Scientist: The target is nicotinamidase, the enzyme that hydrolyses nicotinamide to nicotinic acid. The site spans loops, strands and part of a helix, and the binder is an antibody Fv.

Target sequence: MDSSVRALIVVDMQPDFMEGGPLATQAGASILPSVAERMKSEDYASIVATQDWHPAGHVSFASEHNAEPFSVIDLYGHDQVLWPDHCIQGTEGAALHPDLPWQRVSAIIRKGDNPRVDSYSGFLNNWGPDGNRPPTGLAGWLRERGITHVDCCGLARDFCVKWTAEDAAAAGFETRFLWTLTRPVDDGNDDNVRADLEKAGVQVLDTAG

Starting design: VH: QVQLQESGPGLVKPSETLSLTCTVSGFSLKNVELHWVRQAPGKGLEWLGVIFPSGSTKYNTPFTSRLTISVDTSKNQFSLKLSSVTAADTAVYYCARQTILYILHWGQGTLVTVSS VL: EIVLTQSPDFQSVTPKEKVTITCRASQSVRRRLHWYQQKPDQSPKLLIKHASDLESGIPSRFSGSGSGTDFTLTINSLEAEDAATYYCQQDKAYPLTFGQGTKLEIK

In silico complex, binder last:
């Protein structure tokens, strides 16, 4: 495949999603060396990072609802998981992880900065009050550069990376999901995550590439 | 693979405390909700309660004064204690694991009979 | 508390028939309605999540539909192994509740 048309999307590689953080994935830090190696490869015309970037008191925080983390509410007619407070703007836990070669990244897409709307995907926010998922602009940025193929990696496998890959495919990109370069919040649901990705036309790659 | 297995005594005397343990493997306890559900012989399923990753619990209303659910992450176990049991508490007891969005994995169940 | 009422309570069925089971919620659960199959002396097994999403590994003859208060589980071409009791379950609100169950038997 011609690398001139392929981009790597590095999703939410931030300390708050790793060991010791408030929303730690299962062994999230363990992918840092492999993600760094992938970012250094010659396989991509562009590398894009996404960054979860919430104001304090974001609608997705369980603390804002006096609710248990990981419980679910109705938000604008859709299920909204309530998370531990995480990736609050300007905190060390919201920074892009220092061990990755961010100098190779051409764009950083900050998401979830609207206090009323959550965002898992790097392509579209979650549903807002009007019932639509507002775009982030990532699809346009990639199209302007002639990108037709994307690889997705990062955190979390079962949420932000999954939603990013599904939305990439729906936007018309030939999409690969670098399974071993992801880690989940809930590893007991991996079979459903694979099934959903394949139903969406995403190619799941199980080998470290 | 994800596995859940209930264990405990099959016979409990009235007025005593029913105590069960669910031993889990194949997943981390840190980010999941764990439930107890029971089924009286010939009857339907009855939700008893849940423990969240935070350690907080919610119990079905009839059980709030008698039920305790707890977790021991170092042993990959979570437990049910139901005090002051009567014959009405005779049931198969299931532990179950919720993904973030729905209950997916169930233990095999263990029958507890409350009898003198 | 959200009450789930299933219909019918029991049905005697012939292999290869289409079978329909309904679940009505006392108030809207949106799509937070799930379907389980339970065979004698076994634990419940998830079939359908979120009203219509087939669980991985479940045969495609099973399908679910509905939202809000009215839900349907359909078995398109019944097989003998589908003889079981079926439960709907909601997790929109605590306490979690189950329907009373629908028992399917093979003629």
């Amino acid at each position: 495949m011609d690398s001139s048309v392929r981009a790597l999307i590095v999703v939410d590689m931030q300390p708050d999603f790793m060991e010791g953080g408030p929303l730690a994935t299962q062994a999230g830090a363990s992918i840092l060396p492999s993600v760094a190696e992938r970012m250094k490869s010659e396989d991509y015309a562009s590398i894009v990072a996404t960054q979860d970037w919430h104001p304090a008191g974001h609608v997705s925080f369980a603390s804002e609802h006096n609710a248990e983390p990981f419980s679910v509410i109705d938000l604008y007619g859709h299920d909204q998981v309530l998370w531990p407070d995480h990736c609050i703007q300007g905190t060390e836990g919201a920074a892009l992880h220092p061990d990755l070669p961010w100098q190779r990244v051409s764009a950083i897409i900050r998401k979830g900065d609207n206090p009323r709307v959550d965002s898992y995907s790097g392509f579209l926010n979650n549903w807002g009050p009007d019932g639509n998922r507002p775009p982030t602009g990532l699809a346009g940025w990639l199209r302007e550069r002639g990108i037709t193929h994307v690889d997705c990696c990062g955190l979390a496998r079962d949420f932000c990376v999954k939603w990013t890959a599904e939305d990439a495919a729906a936007a018309g990109f030939e999409t690969r999901f670098l399974w071993t370069l992801t880690r989940p919040v809930d590893d007991g649901n991996d079979d459903n995550v694979r099934a959903d990705l394949e139903k969406a036309g995403v190619q799941v790659l199980d080998t470290a590439g | 693979q994800v596995q859940l297995q209930e264990s405990g005594p099959g016979l409990v005397k009235p007025s005593e405390t029913l105590s069960l343990t669910c031993t889990v493997s194949g997943f981390s306890l840190k980010n999941v909700e764990l439930h107890w559900v029971r089924q009286a012989p010939g009857k339907g399923l009855e939700w008893l309660g849940v423990i969240f990753p935070s350690g907080s619990t919610k119990y079905n209303t009839p059980f709030t004064s008698r039920l305790t659910i707890s977790v021991d992450t170092s042993k990959n176990q979570f437990s049910l204690k139901l005090s002051s049991v009567t014959a009405a508490d005779t049931a198969v007891y299931y532990c179950a694991r919720q993904t973030i969005l729905y209950i997916l994995h169930w233990g095999q169940g263990t029958l507890v009979t409350v009898s003198s | 508390e959200i009450v789930l009422t299933q219909s019918p309570d029991f049905q005697s069925v012939t292999p290869k028939e289409k079978v329909t089971i309904t679940c009505r919620a006392s108030q809207s659960v949106r799509r937070r309605l799930h379907w389980y199959q339970q065979k004698p002396d076994q634990s419940p097994k998830l079939l359908i999540k979120h009203a219509s999403d087939l669980e991985s590994g479940i045969p495609s003859r099973f399908s679910g539909s509905g939202s809000g208060t009215d839900f349907t589980l359909t078995i398109n071409s019944l097989e003998a192994e589908d003889a079981a009791t079926y439960y709907c379950q909601q997790d929109k609100a605590y306490p979690l509740t189950f329907g009373q169950g629908t028992k399917l038997e093979i003629k």

Colleague: All structures and binding changes here are computed, not measured. HC and LC mark the binder's heavy- and light-chain residues, and unmarked residues are the target's. Numbering is sequential along each chain.

Scientist: With HC p.Ile100Lys, would the binder hold the target more firmly?

Colleague: No, far less firmly, by prediction. HC Ile100, in CDR-H3, nestles among the target's Phe70, Val81, Trp83, Phe159 and Val185. The lysine variant cannot be placed reliably, plausibly because burying a charge in that hydrophobic patch is costly. The start remains our working design.

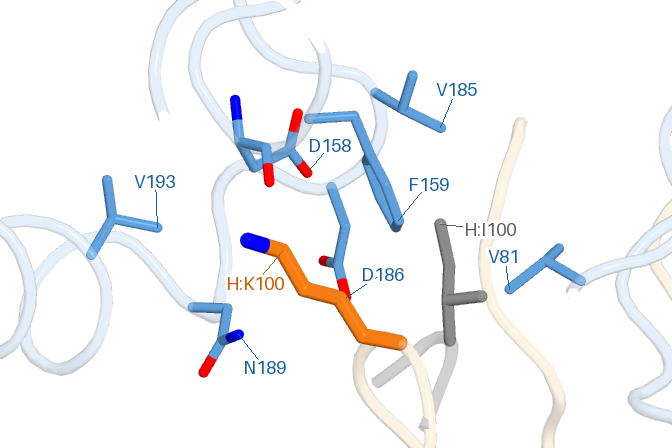
HC p.Ile100Lys is overlaid on the earlier pose near Val81, Phe159 and Val185, with the old side chain gray, the new orange and target residues blue. These views use one predicted model apiece and draw its polar contacts as dashes; a bond that most other predictions lack is treated as absent in the text.

Scientist: Is complex formation favoured or disfavoured by LC p.Arg32Leu?

Colleague: Strongly disfavoured in the model. LC Arg32, in CDR-L1, lies against Val72 and forms a salt bridge with Asp79. Leucine gives no dependable pose, perhaps because it lacks arginine's reach and charge.

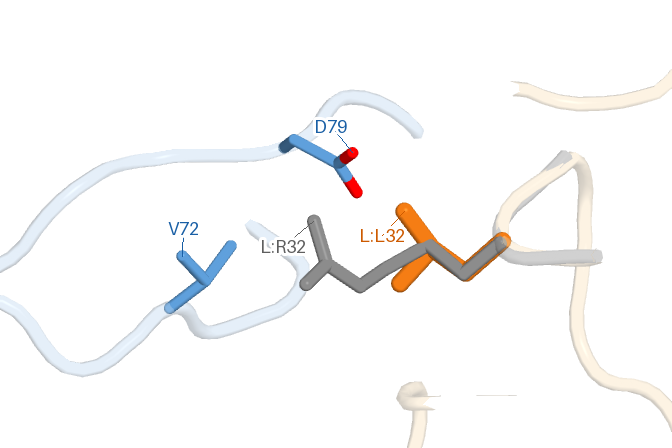
LC p.Arg32Leu is overlaid on the earlier pose beside Val72 and Asp79.

Scientist: Is HC p.Ile100Val predicted to improve on the working design?

Colleague: No, it is a large step backward. Valine is hydrophobic and only one carbon shorter, yet no convincing complex emerges. I infer that the patch around Phe70 and Trp83 needs the right size and shape too.

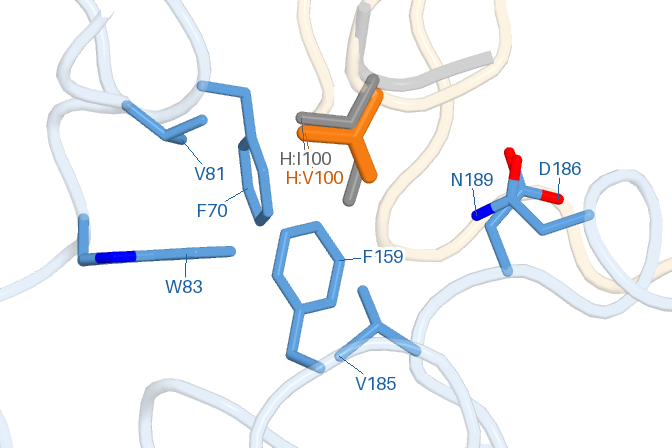
HC p.Ile100Val is shown among Phe70, Val81, Trp83, Phe159 and Val185.

Scientist: Would HC p.Ser54Val give a firmer hold?

Colleague: No, the predicted hold is much weaker. HC Ser54, in CDR-H2, hydrogen-bonds to Glu68. The variant's placement is uncertain, but valine has no hydroxyl and would probably leave a greasy branch beside that carboxylate.

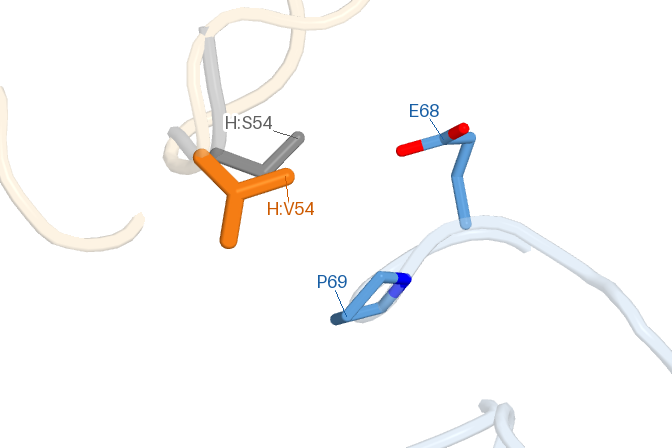
HC p.Ser54Val appears beside Glu68 and Pro69.

Scientist: Do HC p.Ser56Arg and LC p.Glu55Asn together favour the complex?

Colleague: Yes, the model favours it, and this becomes the working design. In CDR-H2, HC Arg56 replaces serine's hydrogen bond to Glu68 with a salt bridge. In CDR-L2, LC Asn55 keeps the hydrogen bond to Asn192 while removing a negative charge near an acidic surface. Asn192 also gains contact with LC Ser56 and loses its hydrogen bond to LC Lys49. Either substitution could be responsible.

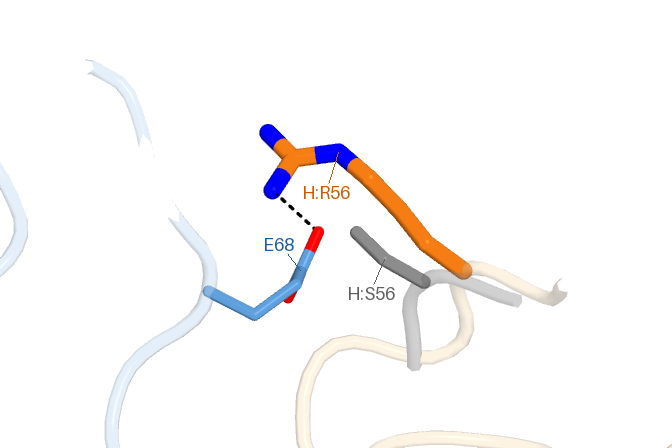
HC p.Ser56Arg is shown with Glu68.

Scientist: Is HC p.Arg97Tyr expected to be an improvement?

Colleague: No, a major setback. HC Arg97, in CDR-H3, makes a salt bridge with Asp186. Neutral tyrosine cannot replace that pairing, which may be why the variant finds no reliable pose.

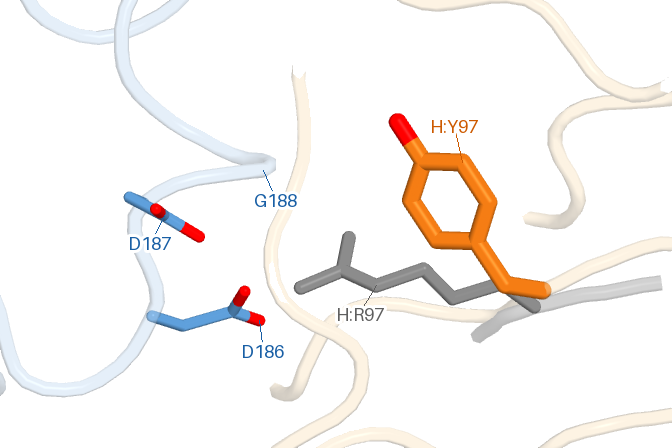
HC p.Arg97Tyr appears near Asp186, Asp187 and Gly188.

Scientist: Would the binder grip more firmly with HC p.Ile100Arg?

Colleague: No, far less firmly in the prediction. In the working design, HC Ile100 fills the hydrophobic patch and its backbone hydrogen-bonds to Asp186. Arginine, like lysine, leaves the complex unresolved, suggesting that nearby acids do not make this patch hospitable to charge.

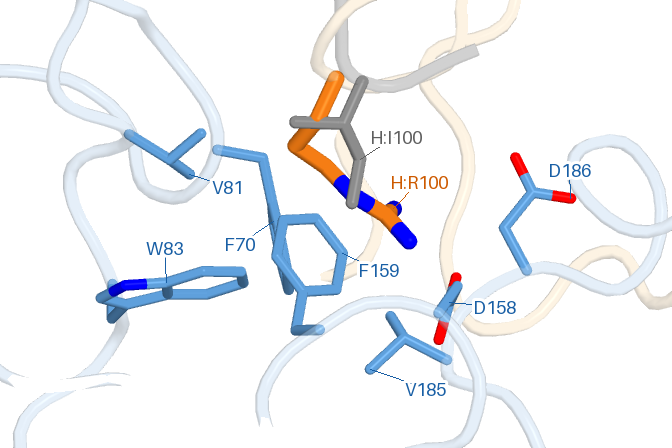
HC p.Ile100Arg is shown among Phe70, Trp83, Phe159 and Asp186.

Scientist: Does LC p.Arg32Phe favour or disfavour binding?

Colleague: It heavily disfavours predicted binding. Where LC Arg32 meets Val72 and pairs with Asp79, phenylalanine yields no trustworthy arrangement. Hydrophobic bulk seems a poor replacement for a flexible, positive side chain.

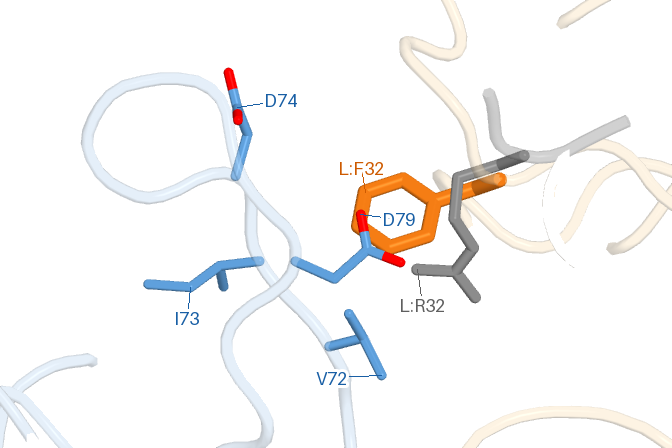
LC p.Arg32Phe appears with Val72, Ile73, Asp74 and Asp79.

Scientist: Does HC p.Phe27Lys improve on the working design?

Colleague: Yes, it is a predicted improvement and is carried forward. HC Phe27, in CDR-H1, only grazes Asp187. Lysine settles against Asp187 and Gly188 and forms a salt bridge with the aspartate, so it appears better matched to this acidic loop.

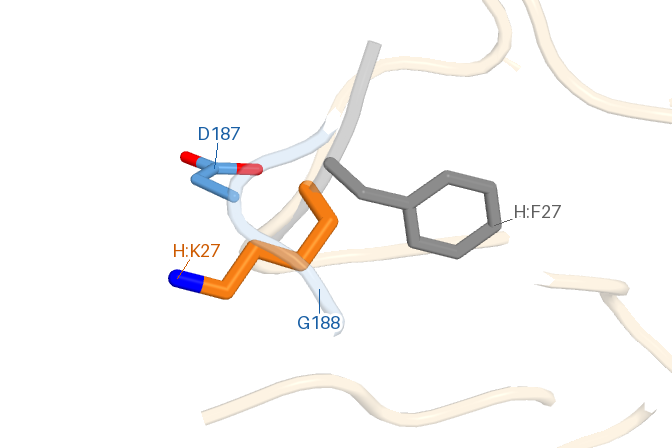
HC p.Phe27Lys is shown beside Asp187 and Gly188.

Scientist: Would HC p.Asn31Ser with HC p.Arg56Asn tighten the hold?

Colleague: No, the modelled hold is far looser. In CDR-H1, HC Asn31 touches Phe70 and Val185, whereas serine keeps only Phe70. HC Ile100 also loses Val185, although HC Thr99 gains contact with Asp186. HC Asn56 trades the Glu68 salt bridge for a hydrogen bond. Poorer packing around Val185 may matter, but this step cannot separate the substitutions.

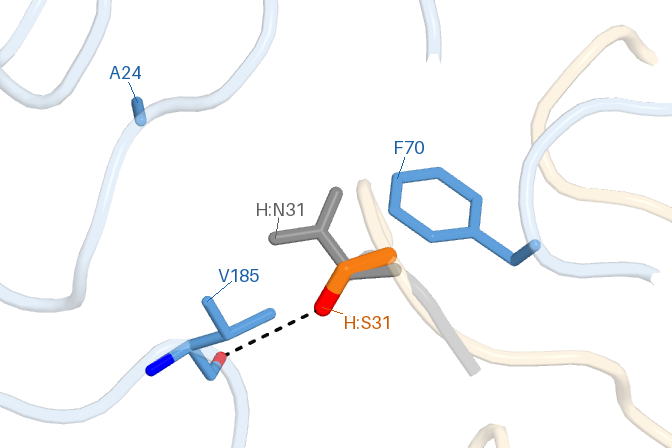
HC p.Asn31Ser appears with Ala24, Phe70 and Val185.

Scientist: Is complex formation favoured by HC p.Asn31Trp plus LC p.Arg30Gln?

Colleague: It is computed to be strongly disfavoured. HC Trp31 keeps Phe70 but loses Val185. LC Arg30, in CDR-L1, has salt bridges to Asp74 and Asp79, while glutamine only touches and hydrogen-bonds to Asp74. Either loss could contribute.

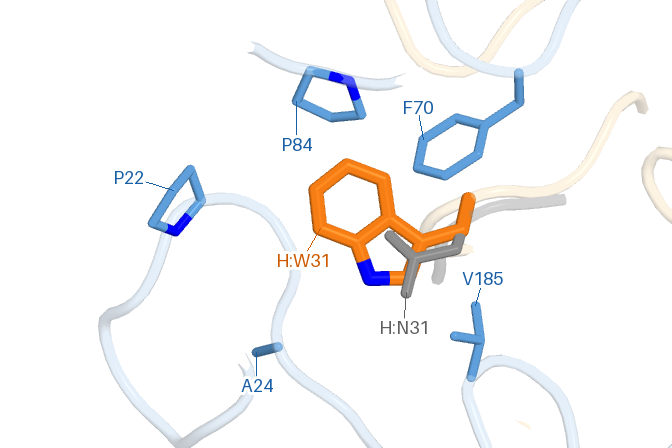
HC p.Asn31Trp is shown near Ala24, Phe70 and Val185.

Scientist: Are HC p.Glu33Leu and HC p.Arg56Ala together predicted to be an improvement?

Colleague: Yes, a large one, and both join the working design. HC Glu33, in CDR-H1, brushes Phe70 and Ser71, and leucine brushes just Phe70. HC Ala56 still rests on Glu68, without the salt bridge. Elsewhere, HC Asn31 gains a hydrogen bond to the Val185 backbone, HC Tyr102 leans on Asn189, and Asp187 switches its salt bridge from HC Lys27 to HC Arg97.

The local contacts hardly explain so large a gain. Removing a negative charge facing an acidic target may help, but neither substitution is tested alone.

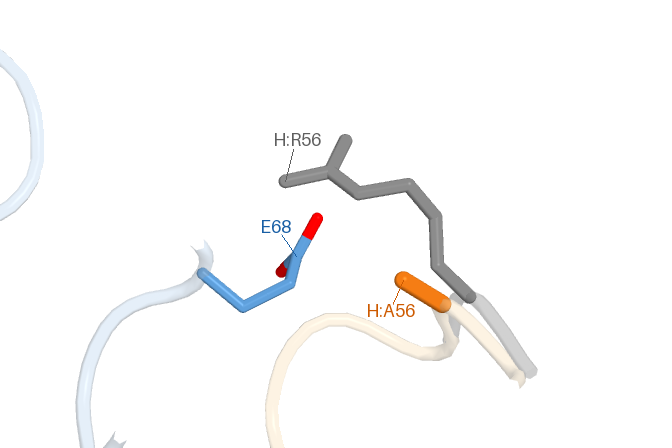
HC p.Arg56Ala appears beside Glu68.

Scientist: With HC p.Ser28Gly and HC p.Tyr102Phe, would the binder hold more firmly?

Colleague: No, about as firmly as before in the model, so neither is kept. HC Ser28's backbone hydrogen bond to Asp187 disappears with glycine. In CDR-H3, HC Tyr102 hydrogen-bonds to Asn189 and Asn192, which phenylalanine merely skims. HC Lys27 and LC Arg30 also lose some contact. These interactions look dispensable here.

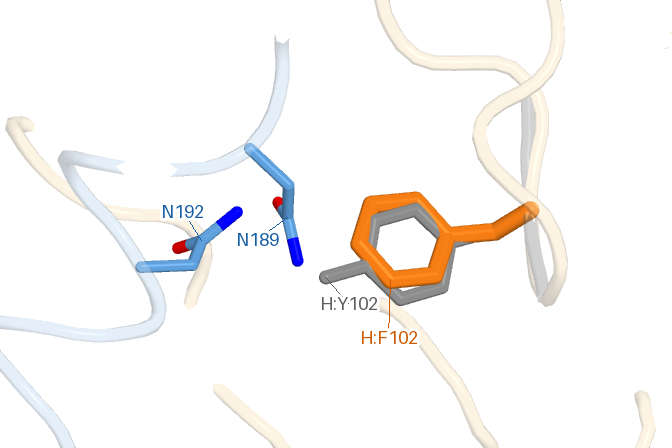
HC p.Tyr102Phe is shown with Asn189 and Asn192.

Scientist: Is the complex favoured or disfavoured by HC p.Arg97Tyr with HC p.Tyr102Asn?

Colleague: Greatly disfavoured, by prediction. HC Tyr97 gives up the salt bridges to Asp186 and Asp187 and scarcely reaches Gly188, while HC Asn102 makes no lasting contact. HC Lys27 pairs with those aspartates instead, but loses its snug fit against the loop. Since HC p.Arg97Tyr also fares badly alone, losing the arginine is the likely main cause.

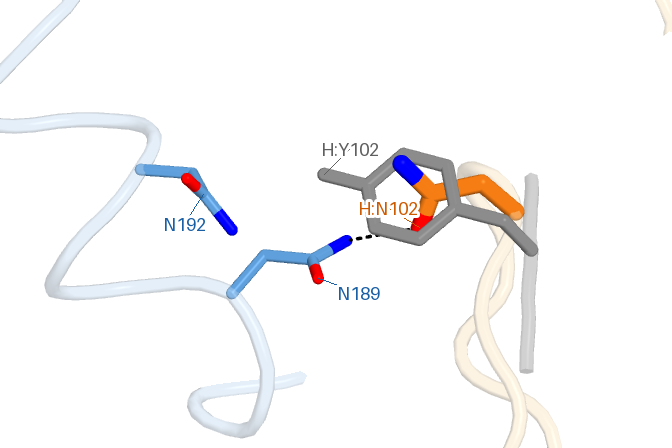
HC p.Tyr102Asn appears with Asn189 and Asn192.

Scientist: Does HC p.Phe52Tyr with HC p.Thr99Tyr improve on the working design?

Colleague: No, the prediction is roughly equal, and the working design stays. Either ring at HC position 52 lies against Glu68. HC Thr99 touches Asn189, and tyrosine adds Phe159, Asp186 and a hydrogen bond to Asp158. However, Asp187 loses its hydrogen bond to HC Lys27 and its salt bridge to HC Arg97, and HC Tyr102 loses its bond to Asn192. Gains and losses may cancel.

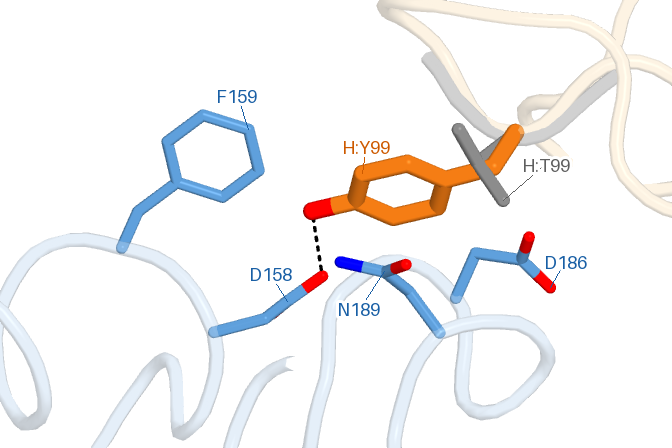
HC p.Thr99Tyr is shown among Asp158, Phe159, Asp186 and Asn189.

Scientist: Would HC p.Lys30Asn with LC p.Arg30Pro strengthen the grip?

Colleague: No, the expected grip is about the same, and neither is carried forward. HC Lys30 rests against Gln26, which asparagine only brushes. LC Pro30 loses arginine's salt bridges to Asp74 and Asp79 and its hydrogen bond to the Gly77 backbone. That tolerance hints that HC p.Asn31Trp is the costlier half of its pairing with LC p.Arg30Gln.

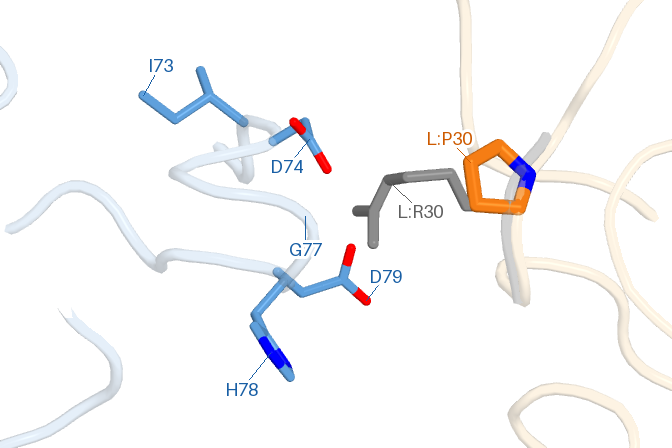
LC p.Arg30Pro appears near Asp74, Gly77 and Asp79.

Scientist: Do HC p.Leu104His and LC p.Arg32Trp favour complex formation?

Colleague: No, the model strongly disfavours it. Leucine and histidine at HC position 104, in CDR-H3, both make only glancing contact around Gly188 and Asn192. LC Arg32 now lies against Val72 and Asp79 without a salt bridge. Tryptophan keeps those neighbours, adding Ile73 and a hydrogen bond to Asp79, while HC Tyr102 loses its packing against Asn189. The contacts do not explain the drop, though it fits the other replacements of LC Arg32.

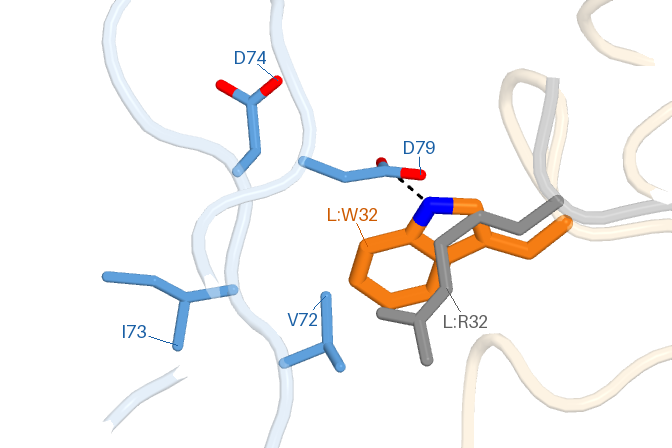
LC p.Arg32Trp is shown with Val72, Ile73, Asp74 and Asp79.

Scientist: Which design comes out best overall?

Colleague: The one carrying HC p.Phe27Lys, HC p.Glu33Leu, HC p.Ser56Ala (by way of arginine) and LC p.Glu55Asn. Its predicted binding is far better than the start's, and its interface is modelled with confidence.

Final design: VH: QVQLQESGPGLVKPSETLSLTCTVSGKSLKNVLLHWVRQAPGKGLEWLGVIFPSGATKYNTPFTSRLTISVDTSKNQFSLKLSSVTAADTAVYYCARQTILYILHWGQGTLVTVSS VL: EIVLTQSPDFQSVTPKEKVTITCRASQSVRRRLHWYQQKPDQSPKLLIKHASDLNSGIPSRFSGSGSGTDFTLTINSLEAEDAATYYCQQDKAYPLTFGQGTKLEIK

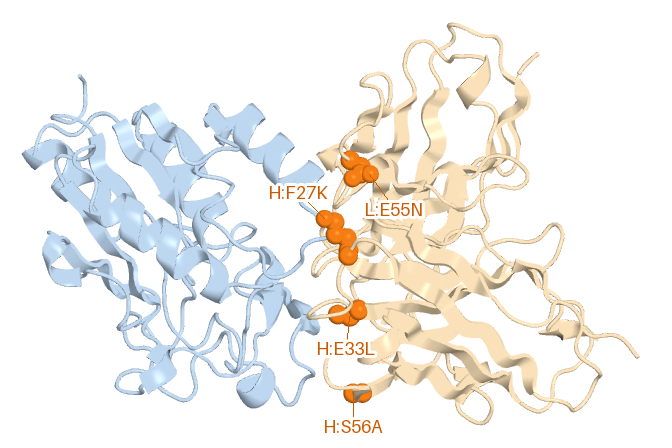
The whole final complex shows the target in pale blue, the binder in pale orange and side chains that differ from the start as orange spheres.

Scientist: So what does this target want from a binder?

Colleague: The predictions favour a well-fitted hydrophobic anchor with positive charges facing the surrounding acids. That means isoleucine at HC 100 in the Phe70 and Trp83 patch, arginine at HC 97 and lysine at HC 27 by the Asp186 and Asp187 loop, and arginine at LC 32 near Asp79. Glu68 is suited by the small hydrogen-bond donor HC Ser54 and seems to need no salt bridge.

Less certainly, because the evidence comes from paired substitutions, they favour HC Asn31 by Val185 and uncharged residues at HC 33, HC 56 and LC 55. The contacts of LC Arg30 and the hydroxyl of HC Tyr102 appear optional.

The predictions argue against charging or shortening HC Ile100, making HC Ser54 hydrophobic, or trading HC Arg97 or LC Arg32 for a neutral, greasy or aromatic side chain.